Scientist: Which surface does this nanobody cover on uL23, the large ribosomal subunit protein from the Patescibacteria group? Here are the sequences, each numbered sequentially rather than by an antibody scheme.

Target: MNSVLKKPILTEKTMQLASRGVFTFEVDAQADKRRIAGSVAGMYKVSVREVRTVIMHGKSRRTGKRRSVIRKPDWKKAFVRLADGQTIDAFQIGQADEKK

Starting nanobody: EVQLVESGGGTVQPGGSLRLSCEVSGTNVLLHNMGWDRQAPGKQRELVATIKGFGSTNYADSVKGRFAISRDKDKNTVYLEMNNLKPEDTAVYYCDVRRGSSSYGGSEKSWGQGTQVTVSS

Colleague: The site spans an N-terminal strand, the end of a helix and neighbouring loops, including the C-terminal stretch. Every structure and binding effect here is computed, not measured. The starting nanobody has no reliable pose.

Scientist: Each round builds on the best design so far. What does Y104N do in the binder's CDR3?

Colleague: It is predicted to bind better, and is kept. A pose emerges in which the small polar amide of N104 hydrogen-bonds to the target's Q86 and K45 backbone.

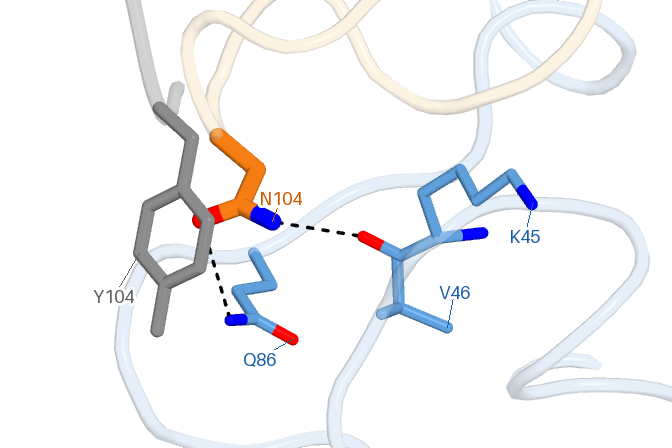
Y104N near target K45, V46 and Q86, with the old side chain gray, the new one orange and target residues blue. Dashes in these pictures mark polar contacts in a single prediction; the text goes by what most predictions agree on, which may be fewer bonds.

Scientist: And N28S+N33D+G100N+G106P, across CDR1 and CDR3?

Colleague: A predicted loss, so we drop it. N28 and N33 had hydrogen-bonded to the target backbone at K6 and D89, while both glycines grazed K45. The pose becomes uncertain. Placing aspartate near D89 or stiffening CDR3 could be responsible, but neither is isolated.

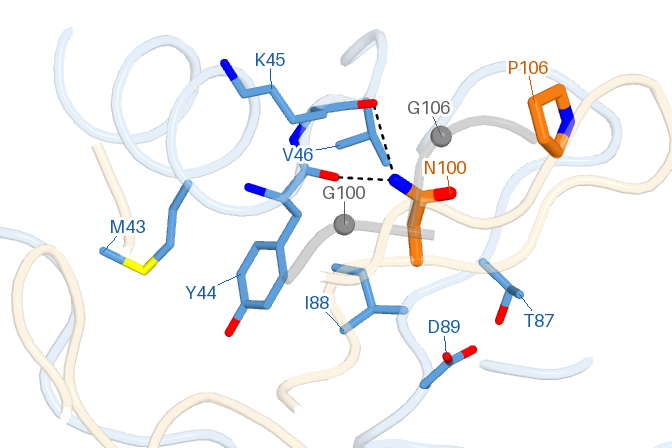
G100N and G106P near target Y44, K45 and D89.

Scientist: What about R98F in CDR3?

Colleague: It is predicted to be neutral and isn't kept. R98 had no stable contact, and phenylalanine only brushes the target's D89. The pose shifts, trading hydrogen bonds from binder S101 and S102 for packing against target M43, Y44 and K45.

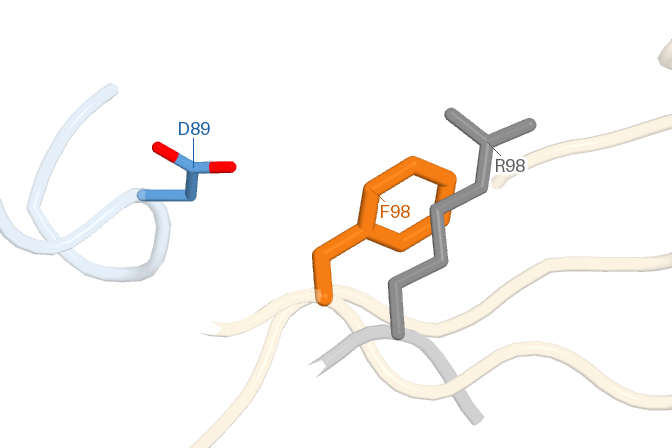
R98F beside target D89.

Scientist: S101M, further along that loop?

Colleague: Inferior by the score, so serine stays. It hydrogen-bonds with the target backbone at Y44 and T87, whereas methionine gives no dependable pose. Losing the hydroxyl may contribute.

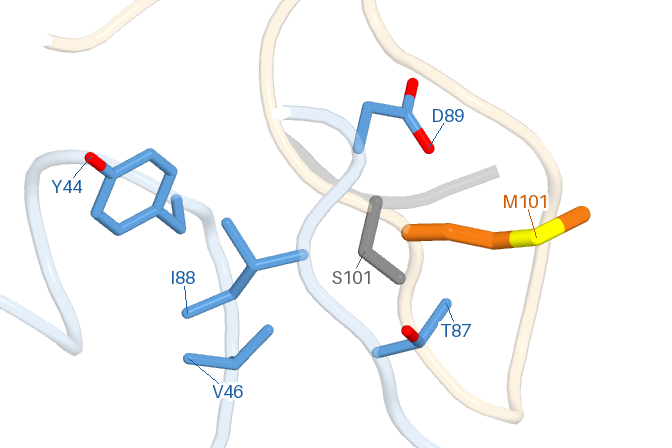
S101M near target Y44, T87 and D89.

Scientist: How does G100N+S101T+S102N+S107Q fare?

Colleague: It is predicted to bind worse and is discarded. These CDR3 serines had hydrogen-bonded to the target's Y44, T87 and D89, and now the pose is unresolved. Every replacement is larger, so crowding is plausible.

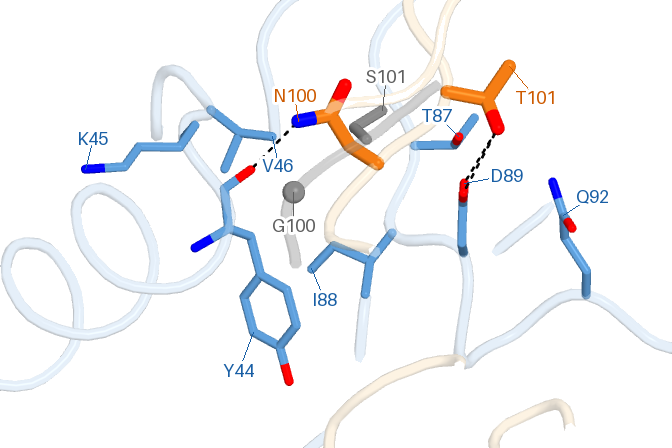
S101T and G100N near target Y44, T87 and D89.

Scientist: Next is G53I+R99I+S102T+S103K, in CDR2 and CDR3.

Colleague: A predicted gain, and it becomes the best design so far. Glycine only skimmed the target's A90, but I53 packs against L10, A90 and F91, a hydrophobic patch that suits it. I99 lightly touches M43, Y44 and K45. T102 keeps a hydrogen bond to D89, while K103 gives up serine's bonds to G85 and T87. Elsewhere, binder K52 gains a salt bridge to target D97. No single mutation can take the credit.

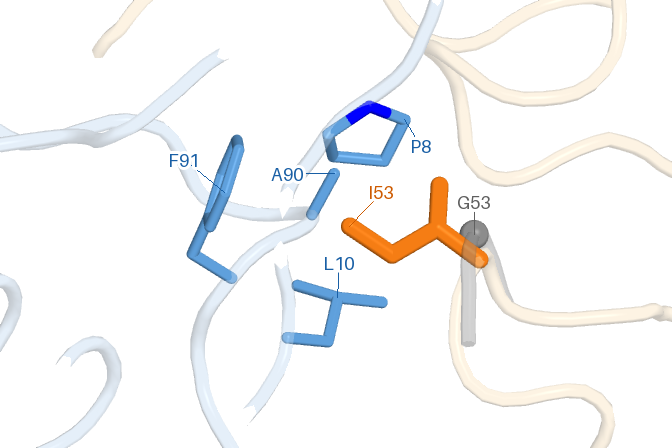
G53I beside target P8, L10, A90 and F91.

Scientist: What happens with S101A?

Colleague: It is predicted to be deleterious and is left out. Serine now only grazes the target from Y44 to V46 and at T87, while alanine makes a backbone hydrogen bond with Y44. Those contacts don't explain the loss.

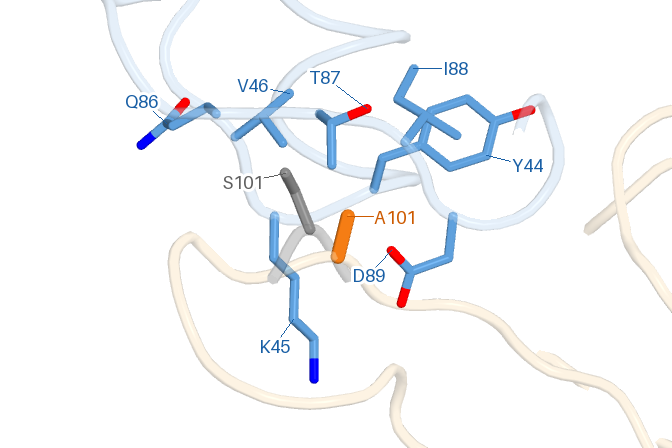
S101A near target Y44, K45, V46 and T87.

Scientist: And K52L in CDR2?

Colleague: No predicted change, so lysine stays. Leucine loses the salt bridge to the target's D97 and a hydrogen bond to the Q95 backbone, which suggests that these links contribute little.

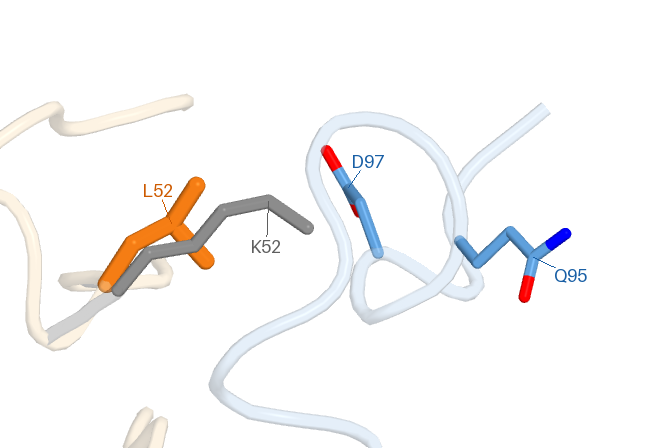
K52L near target Q95 and D97.

Scientist: What does L31F+H32W+S101K do in CDR1 and CDR3?

Colleague: It is far superior by the score and is carried forward. F31 keeps leucine's packing on the target's L5, K7 and M43 and its backbone bond to Y44, losing F25 but adding K6 and P8. W32 offers M43 and Y44 a broader ring than histidine did. K101 packs along Q86 and T87 and forms backbone hydrogen bonds with T87.

The pose also shifts: binder N33 and R98 engage target D89, while the K52 salt bridge and N28's bond to K6 disappear. Fuller aromatic packing and backbone pairing probably help, though their shares can't be separated.

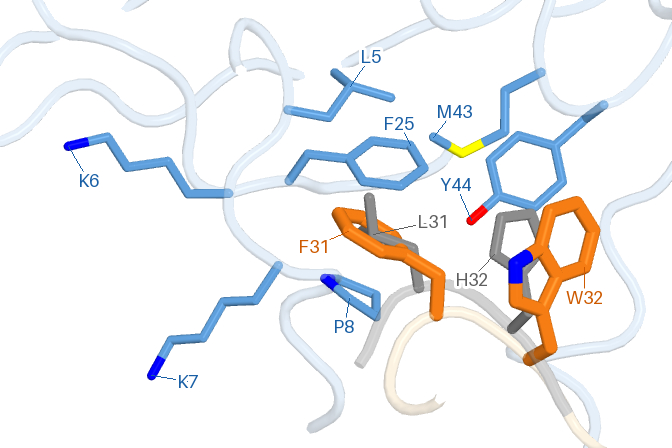
L31F and H32W against target L5, K7, P8, M43 and Y44.

Scientist: Then F31Y+I99R+K101D?

Colleague: A large predicted loss, with no trustworthy pose, so it is dropped. It puts a hydroxyl into F31's snug site and reverses the charge at 101. It also replaces I99, which now packs on the target's Y44 and K45 and pairs with the D89 backbone. Any of these could hurt.

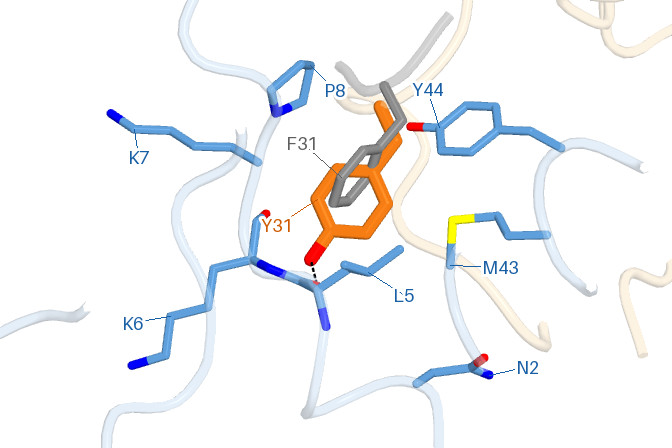
F31Y near target L5, K7, P8 and M43.

Scientist: What about F54W in CDR2?

Colleague: The score is about level, and it isn't adopted. Tryptophan keeps the packing on the target's L10 and also reaches M15, apparently to no advantage.

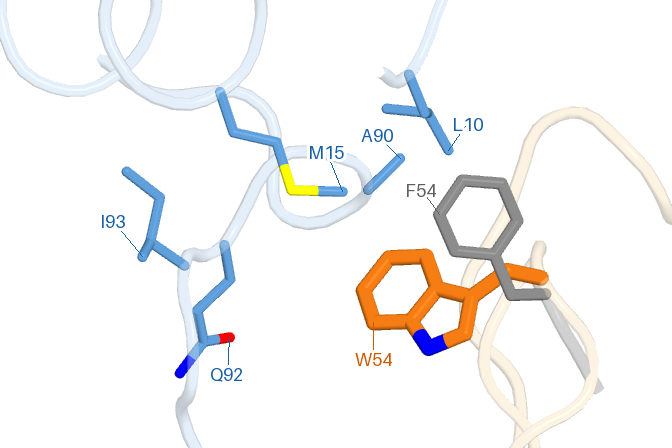
F54W near target L10 and M15.

Scientist: And F54V?

Colleague: That is predicted to be beneficial, so valine goes forward. It packs on the target's L10 just as phenylalanine did, so the contacts don't reveal why. A large ring seems unnecessary here.

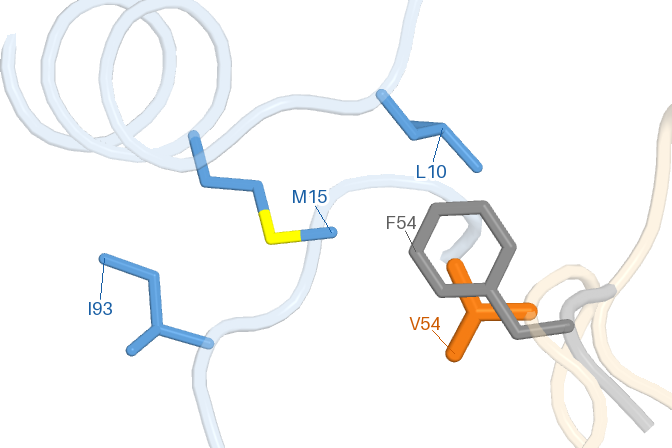
F54V near target L10, M15 and I93.

Scientist: How about E108L in CDR3?

Colleague: It is predicted to bind worse, and glutamate is retained. E108 forms a salt bridge with the target's K45, whereas leucine finds no lasting contact. This charge pair appears to matter.

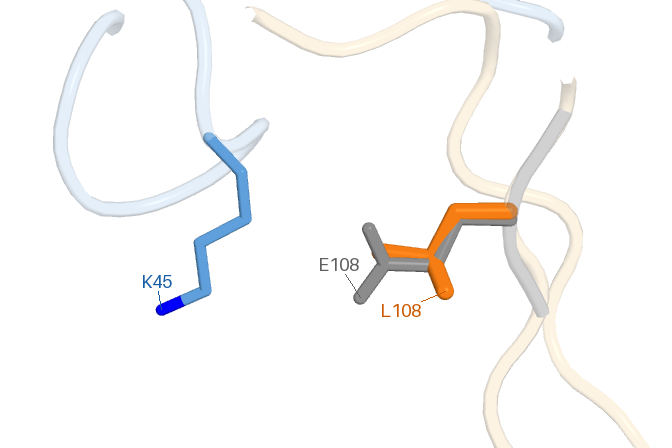
E108L beside target K45.

Scientist: T57I, in CDR2?

Colleague: Neutral in the predictions, so threonine remains. Neither side chain makes steady contact with the target, which probably explains it.

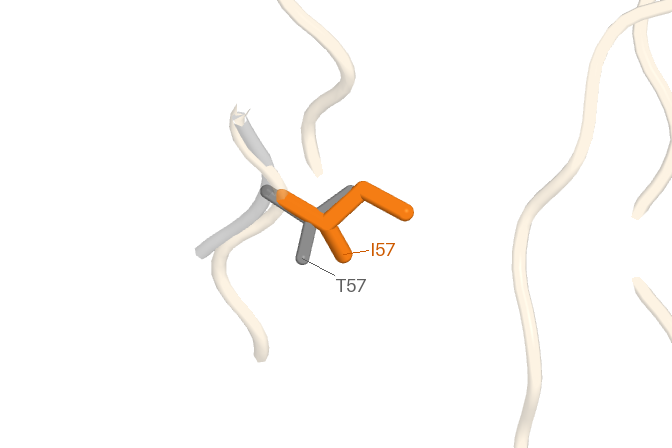
T57I, with no target residue close enough to draw.

Scientist: What comes of T50N+I53Y+G100N?

Colleague: It is far inferior by the score and is set aside. T50 had no stable contact, I53 packed on the target's L10 and A90, and G100 brushed T87 and D89. No convincing pose remains. Tyrosine may be too bulky, or the loop may need its glycine.

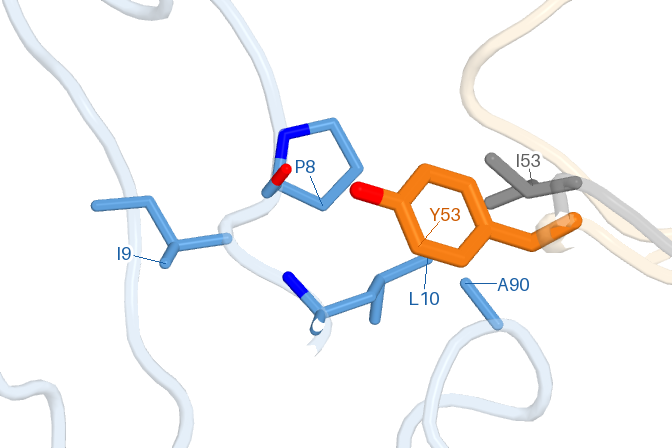
I53Y laid onto the earlier design's pose, near target P8, L10 and A90.

Scientist: And F31M+I99K+K101L?

Colleague: Predicted binding is much worse, the pose is lost, and we don't keep it. It removes the ring against the target's N-terminal strand, puts a positive charge beside target K45, and replaces the lysine lying along Q86 and T87. The blame can't be apportioned.

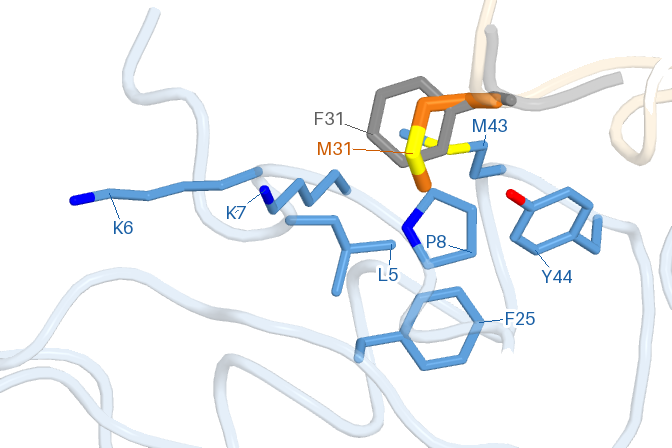
F31M near target L5, K7, P8 and M43.

Scientist: What does I53V do?

Colleague: It is predicted to bind about equally, so isoleucine stays. Valine still packs on the target's L10 and A90, suggesting that either branched hydrophobic side chain suffices.

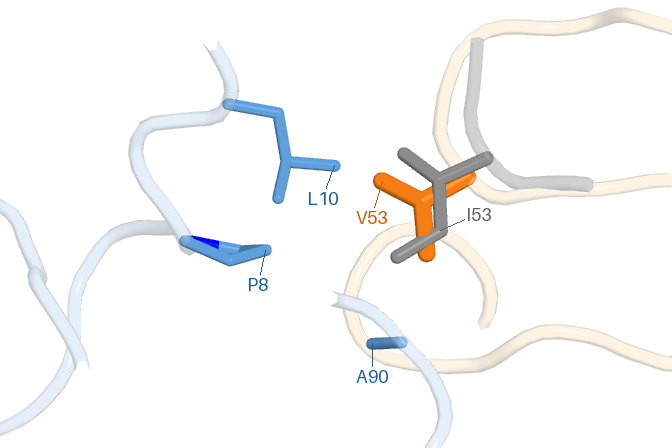
I53V near target P8, L10 and A90.

Scientist: How does L30H+R98G+K101R+T102D turn out?

Colleague: Strongly deleterious in the predictions, and discarded. L30 only grazed the target's P8, but R98 packed on D89 and formed a salt bridge with D97, K101 paired with T87, and T102 packed on K45. With no reliable pose left, losing R98 is just one possible cause.

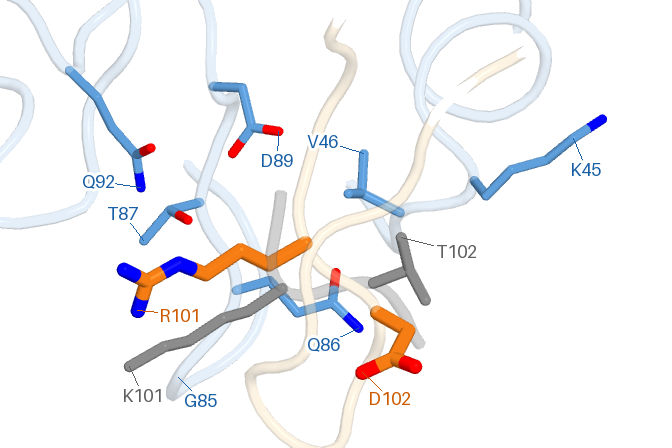
K101R and T102D near target K45, Q86, T87 and D89.

Scientist: And L30R+R98E+G100S+K103T?

Colleague: A large predicted loss, also dropped, with the pose undefined. Glutamate at 98 could be repelled by the target's D89 and D97. The round also replaces G100 and K103, the latter having packed on target K45 and paired with its backbone, so the cause stays open.

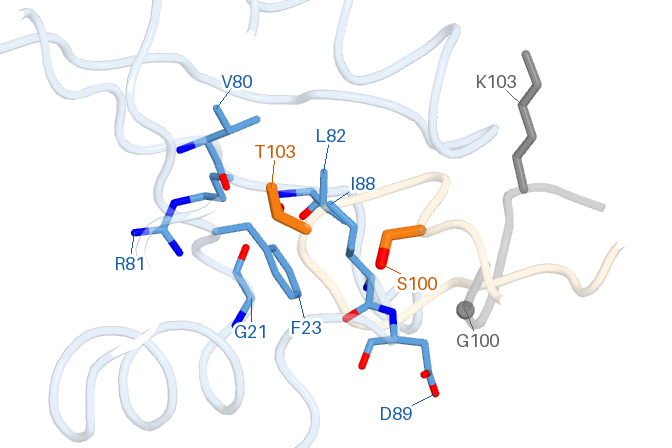
K103T and G100S laid onto the earlier design's pose, with target F23, R81, I88 and D89.

Scientist: Which design is best overall?

Colleague: The one carrying L31F+H32W+G53I+F54V+R99I+S101K+S102T+S103K+Y104N. It is predicted to bind far better than the start, with a confidently modelled interface.

Final nanobody: EVQLVESGGGTVQPGGSLRLSCEVSGTNVLFWNMGWDRQAPGKQRELVATIKIVGSTNYADSVKGRFAISRDKDKNTVYLEMNNLKPEDTAVYYCDVRIGKTKNGGSEKSWGQGTQVTVSS

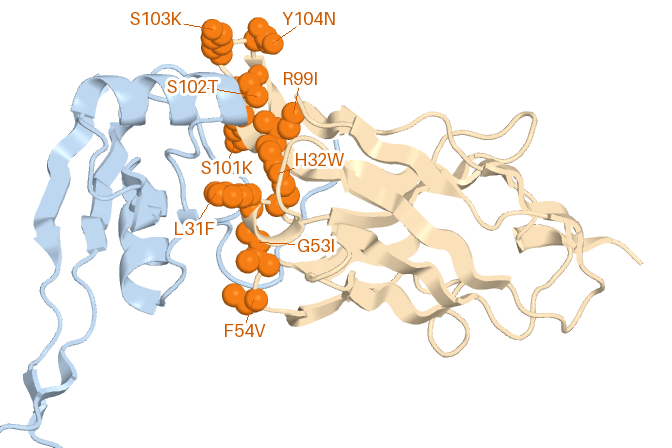
The final complex, with the target pale blue, the binder pale orange and side chains that differ from the start as orange spheres.

Scientist: So what does this target want from a binder?

Colleague: The predictions favor aromatic residues at binder positions 31 and 32, covering the target's L5 to P8, M43 and Y44. They favor compact hydrophobic residues at 53 and 54 against L10, with 53 also reaching A90. In CDR3, I99, K101 and K103 pair their backbones with the target's D89, T87 and K45 while packing alongside. Polar N33 bonds to D89, positive R98 meets D97, and negative E108 meets K45.

They argue against losing that acid at 108, and extra bulk at 54 brings nothing. Every combination replacing G100 is inferior by the score, as is every one that alters F31, I99 or K101 once they are in place. Those warnings come from grouped mutations, so they are less certain for any one position.